# Design review: a minibinder for a Fimbriimonas ginsengisoli sigma factor

The starting design was a helical minibinder of 91 residues that laid its fourth helix across the target, a sigma-70 family RNA polymerase sigma factor from Fimbriimonas ginsengisoli.

Target sequence: MIRLYHAGLYRFLRQLTRSREDAEDLAQQTLIRARDGAGRFDARASMKTWLHSIAFHEFTRWRRRQRWHLGLAQAPPIEDRRFEAVLEAEWLEEALGSLPDGMRAVFLLHEIEQMPLAEVAAVLGVPVGTVKSRLFNAREKLRARLGDRREVLHATEAYES

Starting binder sequence: STSSLSFSERRSILRRAVESGDPDERRRGKEIASELFRSGAAFASDDDEMDDLIAAALADADDDDDDDELRRRFDALMIRIRVQRALERSP

In silico complex, binder last:
Amino acid sequence: MIRLYHAGLYRFLRQLTRSREDAEDLAQQTLIRARDGAGRFDARASMKTWLHSIAFHEFTRWRRRQRWHLGLAQAPPIEDRRFEAVLEAEWLEEALGSLPDGMRAVFLLHEIEQMPLAEVAAVLGVPVGTVKSRLFNAREKLRARLGDRREVLHATEAYES
Amino acid sequence: STSSLSFSERRSILRRAVESGDPDERRRGKEIASELFRSGAAFASDDDEMDDLIAAALADADDDDDDDELRRRFDALMIRIRVQRALERSP
Repeated sequence: MIRLYHAGLYRFLRQLTRSREDAEDLAQQTLIRARDGAGRFDARASMKTWLHSIAFHEFTRWRRRQRWHLGLAQAPPIEDRRFEAVLEAEWLEEALGSLPDGMRAVFLLHEIEQMPLAEVAAVLGVPVGTVKSRLFNAREKLRARLGDRREVLHATEAYES
Repeated sequence: STSSLSFSERRSILRRAVESGDPDERRRGKEIASELFRSGAAFASDDDEMDDLIAAALADADDDDDDDELRRRFDALMIRIRVQRALERSP
């Protein structure tokens, strides 16, 4: 069973789509495609890298479908169905959502999902140098956006002590 | 009753729970994951595998009727901590 990777796949897709329901659907589609393509998985760097490559492809297809709807008219506010469980998570999700798709994917894969830079490059199909520059820019944008809010991030962690 | 387990023992139990089809092993792993989350011990080390195992163990929802609230709260905390760490470190 590939339960070890499901949580990470869901987390990655949840932050990319900003939709719980779409992330669940895309994660399931990722696992179905991985199962159907298992005979071709042999010399890949890792199972994690392979699964996230499929997930990113599914996200890209989903993103293109969303863009077509926006091209006709302003889409309904998808944000209304997004993560609402914790106040600090809400503004953090907004900050992550402010990153361009490619920059956000690099940040999520490396910083959140703990994937090495070379594997992130393989997932996204870009040179490692591009991964490094996108990661640097993502950090700078987040610092700028979260600067006044980083203190709030620390204060809410005290609920555990 | 799991408070006397070593870090290595907890990791082993979590890994087995995530990879096992045995309901008893899965339930024990979820108990350990829940204790690590409640105690604040999650994210205390640089052992990202342990945190990923905790997330996977919490995601084992035999209980389909809830929103898997515990898993979502752990994911939100994980994201917050890892963003904070990313912004505190240089490339």

On helix 4, binder D75, M78 and I79 gathered around target R11, while binder V83, A86 and L87 covered a partly nonpolar surface that included target L92, F107 and L142. Away from this helix, the backbone of binder A17 and V18 and the side chain of D60 held target R3. All structures and binding outcomes here were computed, and none was tested experimentally.

Trial 1. The sequence containing R71F and R72E was predicted to bind more tightly than the starting design. Early in helix 4, binder R71 had only grazed target Y10, whereas F71 packed against target A7 and Y10. Binder R72 had placed a positive charge beside target R20; E72 formed a salt bridge with it and a hydrogen bond to target Y10. Turning repulsion into attraction and adding aromatic packing could both have helped, though their shares were not separated. Both edits were carried forward.

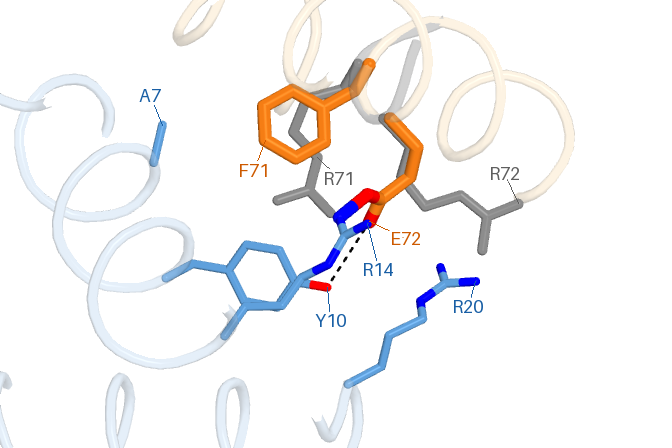
Binder edits R71F and R72E near target A7, Y10, R14 and R20, with old side chains in gray, new ones in orange and target residues in blue. These views use one predicted model apiece and draw its polar contacts as dashes; the text goes by what most predictions agree on, which may be fewer bonds.

Trial 2. V18W and S20D yielded a binder expected to grip the target far less firmly than the best design so far. At the end of helix 1, binder V18 and S20 had hydrogen bonded through their backbones to target R3, and V18 also to target M1. Neither replacement kept a stable contact, the binder shifted, and its A17 and R26 lost target R3 as well. A bulky indole or a new carboxylate may have disturbed the backbone placement these bonds need. The edits were dropped.

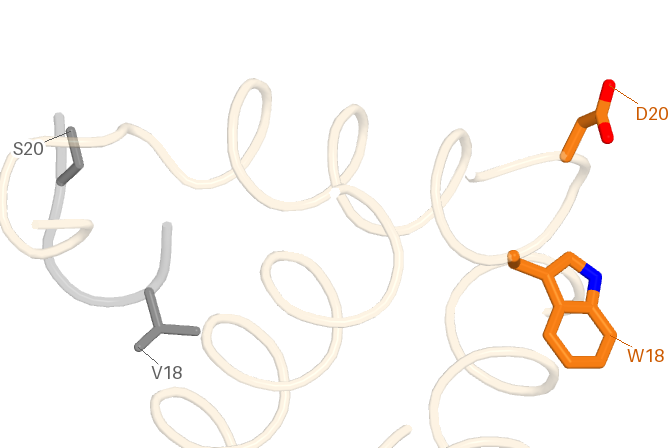
Binder edits V18W and S20D, with the old binder overlaid on the new pose.

Trial 3. The L77F variant's modeled engagement with the target likely remained steady. Binder L77, on helix 4, had no lasting partner, while the larger phenylalanine reached target A158. Elsewhere, binder D52 gained a salt bridge to target R11 and binder R26 stopped packing against target R3. The extra contact near the target's C-terminus apparently offered little net benefit, and L77 stayed.

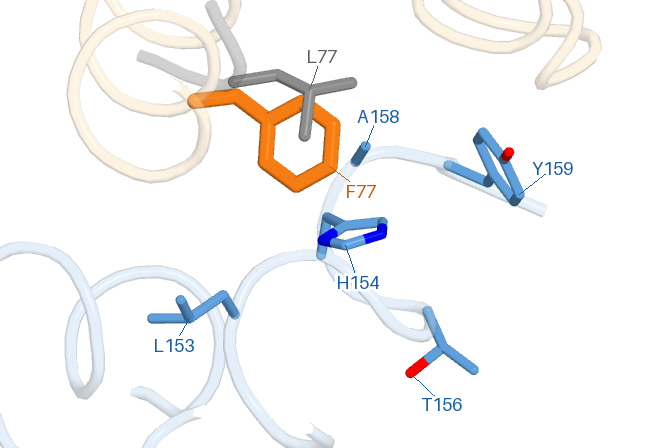
Binder edit L77F beside target L153, H154, T156, A158 and Y159.

Trial 4. The sequence containing E19D and D60Y was predicted to bind far more loosely. Binder E19 in helix 1 had rested against target M1, and binder D60, in a loop, had only brushed target R3 in this comparison. Neither new residue held a contact. The binder moved, and the backbone bonds from its A17, V18 and S20 to target R3 all disappeared. As in trial 2, losing the hold on that arginine was a plausible cause, though either edit could have triggered it. Neither was kept.

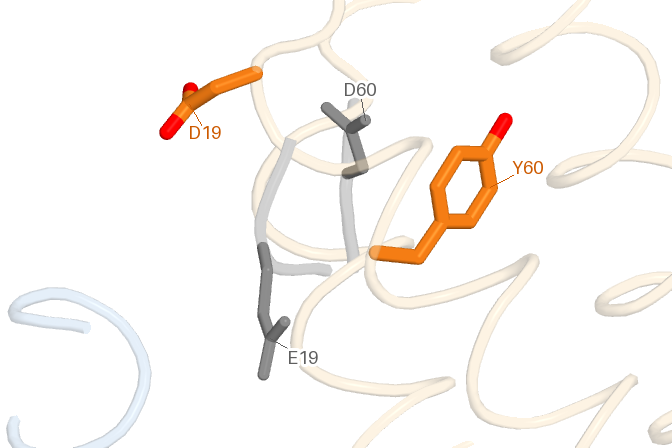
Binder edits E19D and D60Y, with the old binder superimposed on the new pose.

Trial 5. R80Y and R89L yielded a binder computed to grip about as firmly as the best design so far. On helix 4, binder Y80 retained the arginine's packing against target L92 but not L153. In the binder's tail, L89 gave up a salt bridge to target E111 and a backbone bond to target R143, while removing a positive charge near target R139. Backbone bonds from binder A17 and L87 also lapsed. Relief of repulsion may have offset some of these losses. The edits were not adopted.

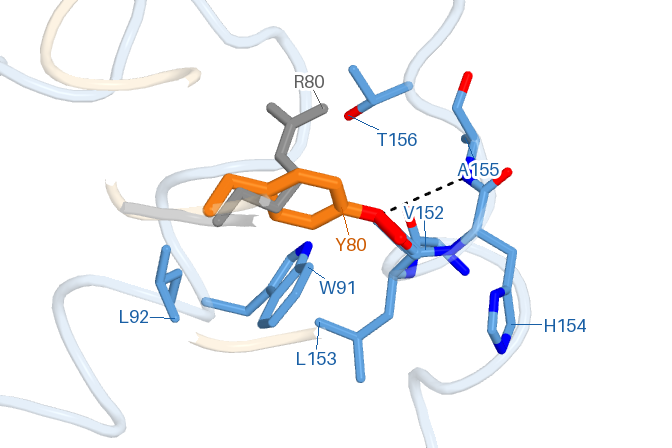
Binder edit R80Y among target W91, L92, L153 and T156.

Trial 6. With F43W and F71Q, predicted engagement with the target likely faded. Binder W43, in a loop that had offered no regular contact at this position, only skimmed target Y159. Binder Q71 lost the phenylalanine's packing against target A7 and Y10, keeping just a glancing touch on the tyrosine. New salt bridges from binder D52 and E69 to target R11 and R20, respectively, did not make up the difference. This suggested that the ring at 71 was useful, although W43 may have carried its own cost. Both edits were discarded.

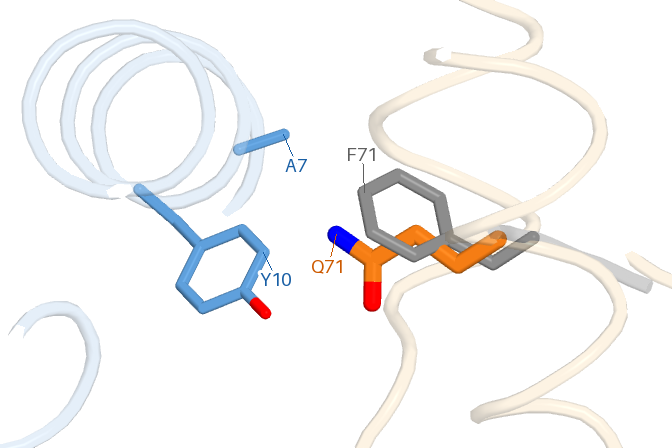
Binder edit F71Q next to target A7 and Y10.

Trial 7. The sequence containing R80L bound with essentially unchanged predicted tightness. Binder R80 had packed against target L92 and L153, and leucine packed against target L92 and T156. Together with the tyrosine in trial 5, this implied that several side chains could supply the nonpolar surface for target L92, with no need for a positive charge. R80 was retained.

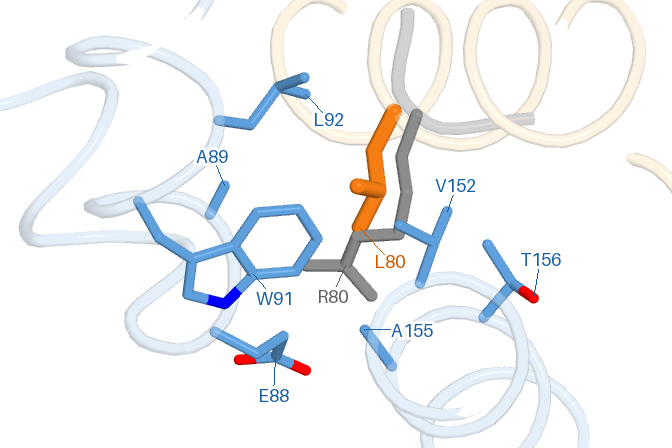
Binder edit R80L near target E88, W91, L92 and T156.

Trial 8. R89N yielded a binder expected to grip about as firmly as the best design so far. Like leucine earlier, asparagine lost the tail position's links to target E111 and R143, along with its unfavorable proximity to target R139. Neighboring binder S90 picked up a hydrogen bond to target R143. An arginine facing both charges probably contributed little overall. The edit was not carried forward.

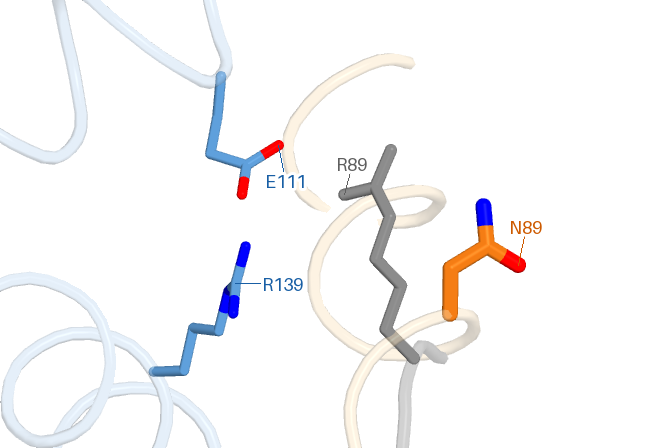
Binder edit R89N with target E111 and R139.

Trial 9. The D68R variant's modeled engagement with the target likely intensified. Near the start of helix 4, binder D68 had made only marginal contact with target R20. The longer arginine reached target E24 and formed a salt bridge, which apparently outweighed bringing a like charge close to target R20. Binder E72, already paired with that target arginine, may have softened the repulsion. D68R joined R71F and R72E in the best design so far.

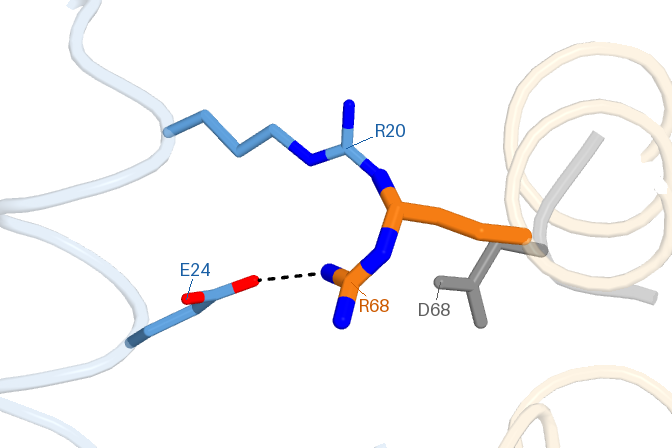
Binder edit D68R beside target R20 and E24.

Trial 10. The sequence containing A17S and Q84L was predicted to bind with much the same tightness. In helix 1, binder S17 preserved the hydrogen bond to target R3, as a small substitution can when the bond comes from the backbone. On helix 4, binder L84 kept the glutamine's packing against target L153 and added target H154. The interface changed little, and neither edit was taken up.

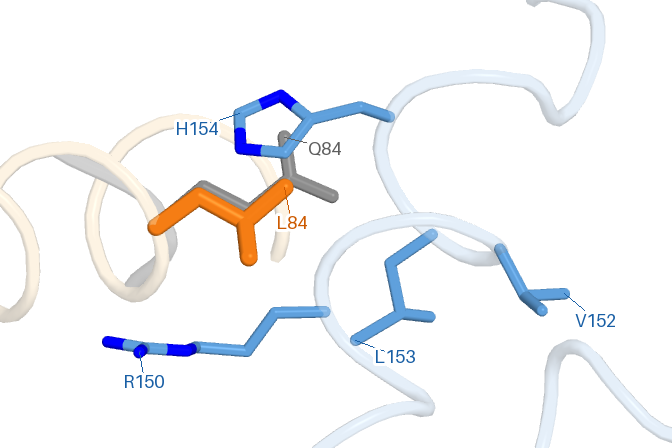
Binder edit Q84L near target R150, V152, L153 and H154.

Trial 11. D75Y yielded a binder computed to grip far less firmly than the best design so far. Binder D75, midway along helix 4, had formed a salt bridge with target R11. Tyrosine packed against target R11, R14 and Q15 and hydrogen bonded to Q15 and the R11 backbone, while binder I79 lost its contact with target Q15. Binder D52 gained a salt bridge to target R11. The richer contacts did not explain the drop; crowding by the ring, perhaps compounded by the missing charge, was one possibility. D75 stayed.

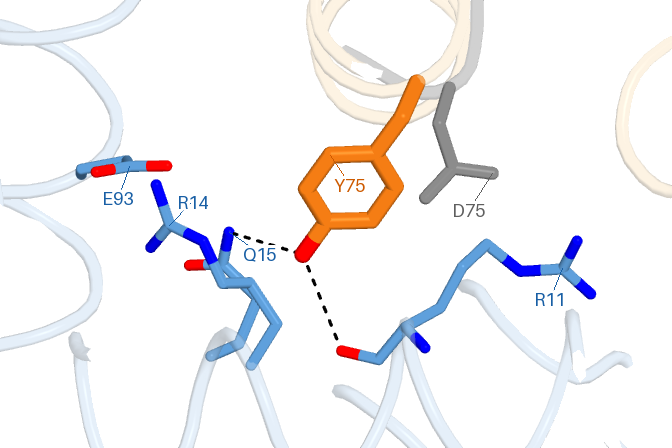
Binder edit D75Y among target R11, R14, Q15 and E93.

Trial 12. With V83A and S90P, predicted engagement likely held steady. Binder A83 still met target L92 and F107, as valine had, so this helix 4 site seemed to tolerate a smaller nonpolar group. In the tail, binder P90 lost only the serine's faint contact with target R143. The backbone bond from binder A17 to target R3 also went, without evident cost. The edits were set aside.

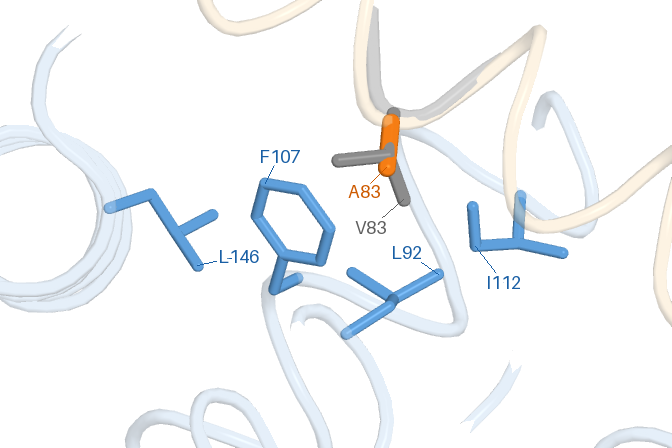
Binder edit V83A with target L92, F107, I112 and L146.

Trial 13. The sequence containing F37I and A86K was predicted to bind far more loosely. Binder F37 in helix 2 had scarcely reached target E160, while binder A86 in helix 4 had sat against target F107 and E111. The variant could not be placed reliably, so its contacts were unknown. Lysine may have been too long for the alanine's space despite the nearby glutamate, or F37I may have disturbed the binder's fold. Both were dropped.

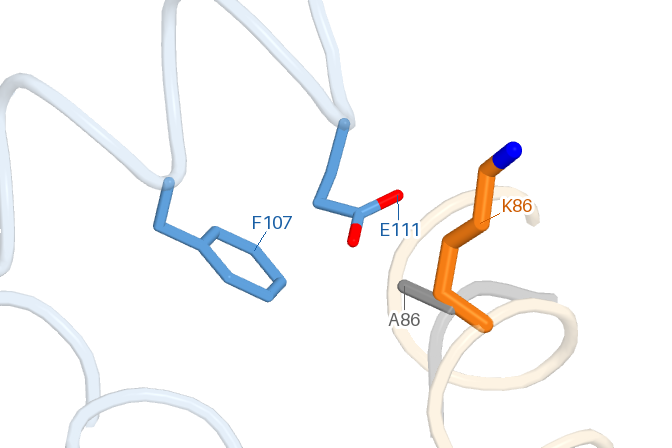
Binder edit A86K next to target F107 and E111.

Trial 14. I79D and A86Y yielded a binder expected to grip far less firmly than the best design so far. Binder I79 had packed against target R11, Q15 and I112, and binder A86 against target F107 and E111. Again no dependable bound arrangement emerged. Aspartate would replace nonpolar packing with a charge that is costly to bury, and tyrosine, like lysine, would add bulk at 86. Either could have accounted for the result, and neither was kept.

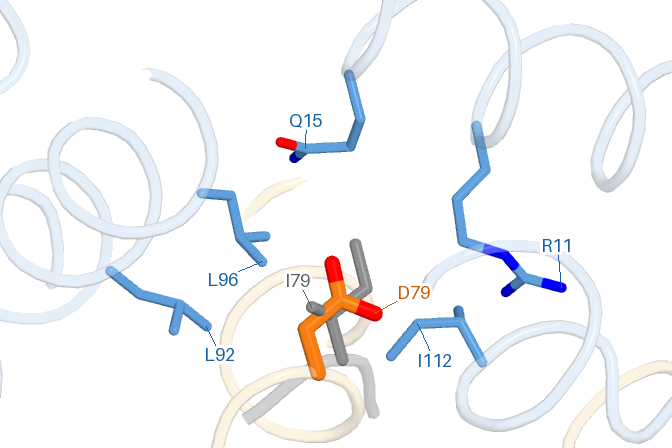
Binder edit I79D among target R11, Q15, L92, L96 and I112.

Trial 15. With E72R and M78Y, modeled engagement likely faded sharply. Restoring arginine at binder position 72 removed the hydrogen bond to target Y10 and replaced the salt bridge to target R20 with a like-charge pairing. Farther along helix 4, binder Y78 kept the methionine's contact with target R11 and reached target I112, but binder R82 lost its hydrogen bond to that isoleucine's backbone. Renewed repulsion fitted trial 1, though the ring at 78 may also have hurt. The edits were discarded.

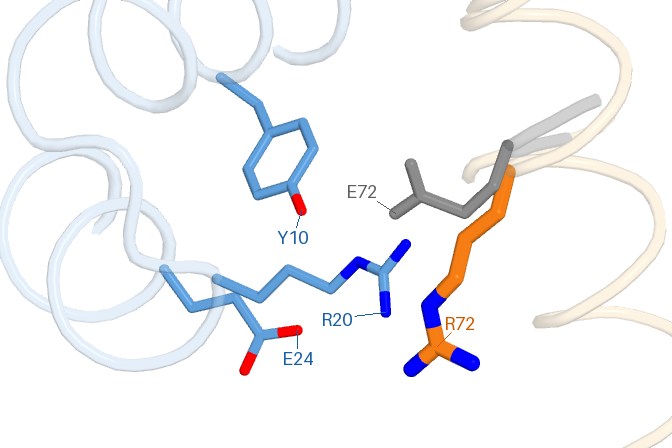
Binder edit E72R near target Y10, R20 and E24.

Trial 16. The sequence containing E72F and M78F was predicted to bind more loosely. Binder F72 still packed against target Y10 and R20 but lacked the glutamate's hydrogen bond and salt bridge. Binder F78 added contact with target I112, which binder I79 lost. The milder decline than in trial 15 was consistent with a neutral residue at 72 costing less than a positive one, although position 78 differed too. Neither edit was retained.

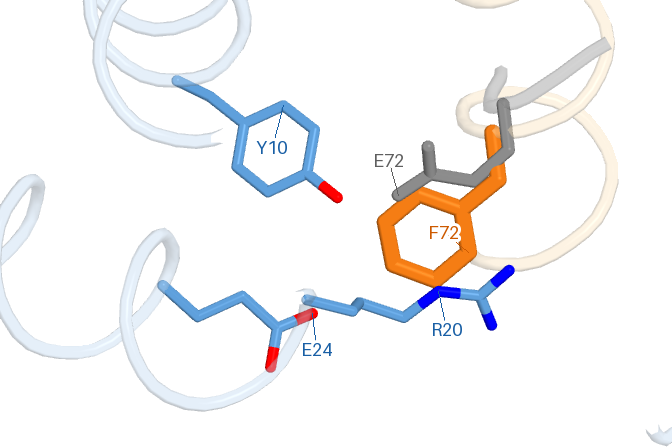
Binder edit E72F near target Y10, R20 and E24.

Trial 17. A59V and D75N yielded a binder computed to grip about as firmly as the best design so far. On helix 3, binder V59 packed against target H6 and A7, where alanine had hardly touched A7. Binder N75 exchanged the salt bridge to target R11 for a hydrogen bond. Set beside D75Y, this suggested that compact size and polarity mattered more than charge at 75, unless the valine masked a loss. The edits were not carried forward.

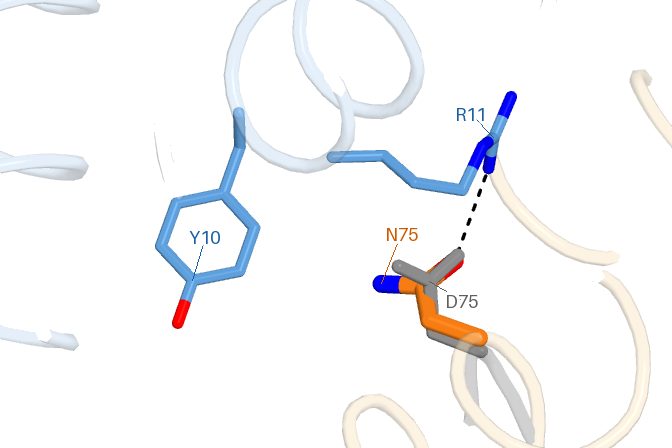
Binder edit D75N beside target Y10 and R11.

The best design overall came from trial 9 and carried D68R, R71F and R72E. It was predicted to bind far better than the starting design, with a confidently modeled interface.

Final binder sequence: STSSLSFSERRSILRRAVESGDPDERRRGKEIASELFRSGAAFASDDDEMDDLIAAALADADDDDDDRELFERFDALMIRIRVQRALERSP

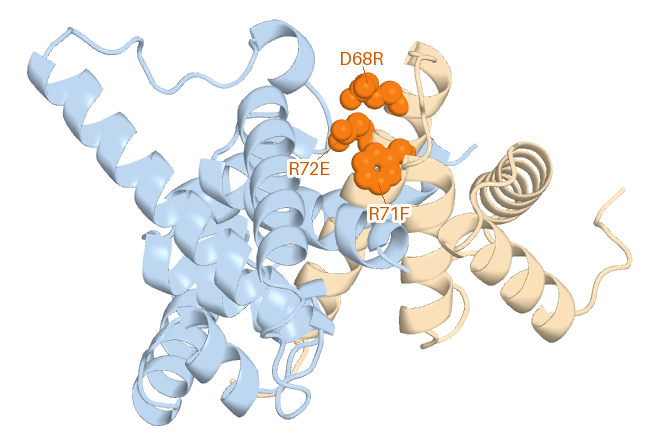
The final complex, with the target in pale blue, the binder in pale orange and side chains that differ from the start as orange spheres.

The predictions favored a binder whose helix 4 began by complementing the target's charges: arginine at 68 for target E24, and glutamate at 72 for target R20 and Y10, with phenylalanine at 71 against that tyrosine. Farther along, they favored a compact polar residue at 75 facing target R11 and, on the evidence of paired edits, methionine at 78, a nonpolar residue at 79 and a small one at 86. They also favored keeping the backbone of binder residues 17 to 20 against target R3, with binder D60 nearby. Binder positions 77, 80, 83, 84, 89 and 90 accepted the substitutions tried without clear gain. The changes to avoid were tyrosine at 75 and, less certainly because they came in pairs, loss of the ring at 71 or the acid at 72, aromatics at 78, an acid at 79, bulk at 86, and edits that loosened the modeled hold on target R3.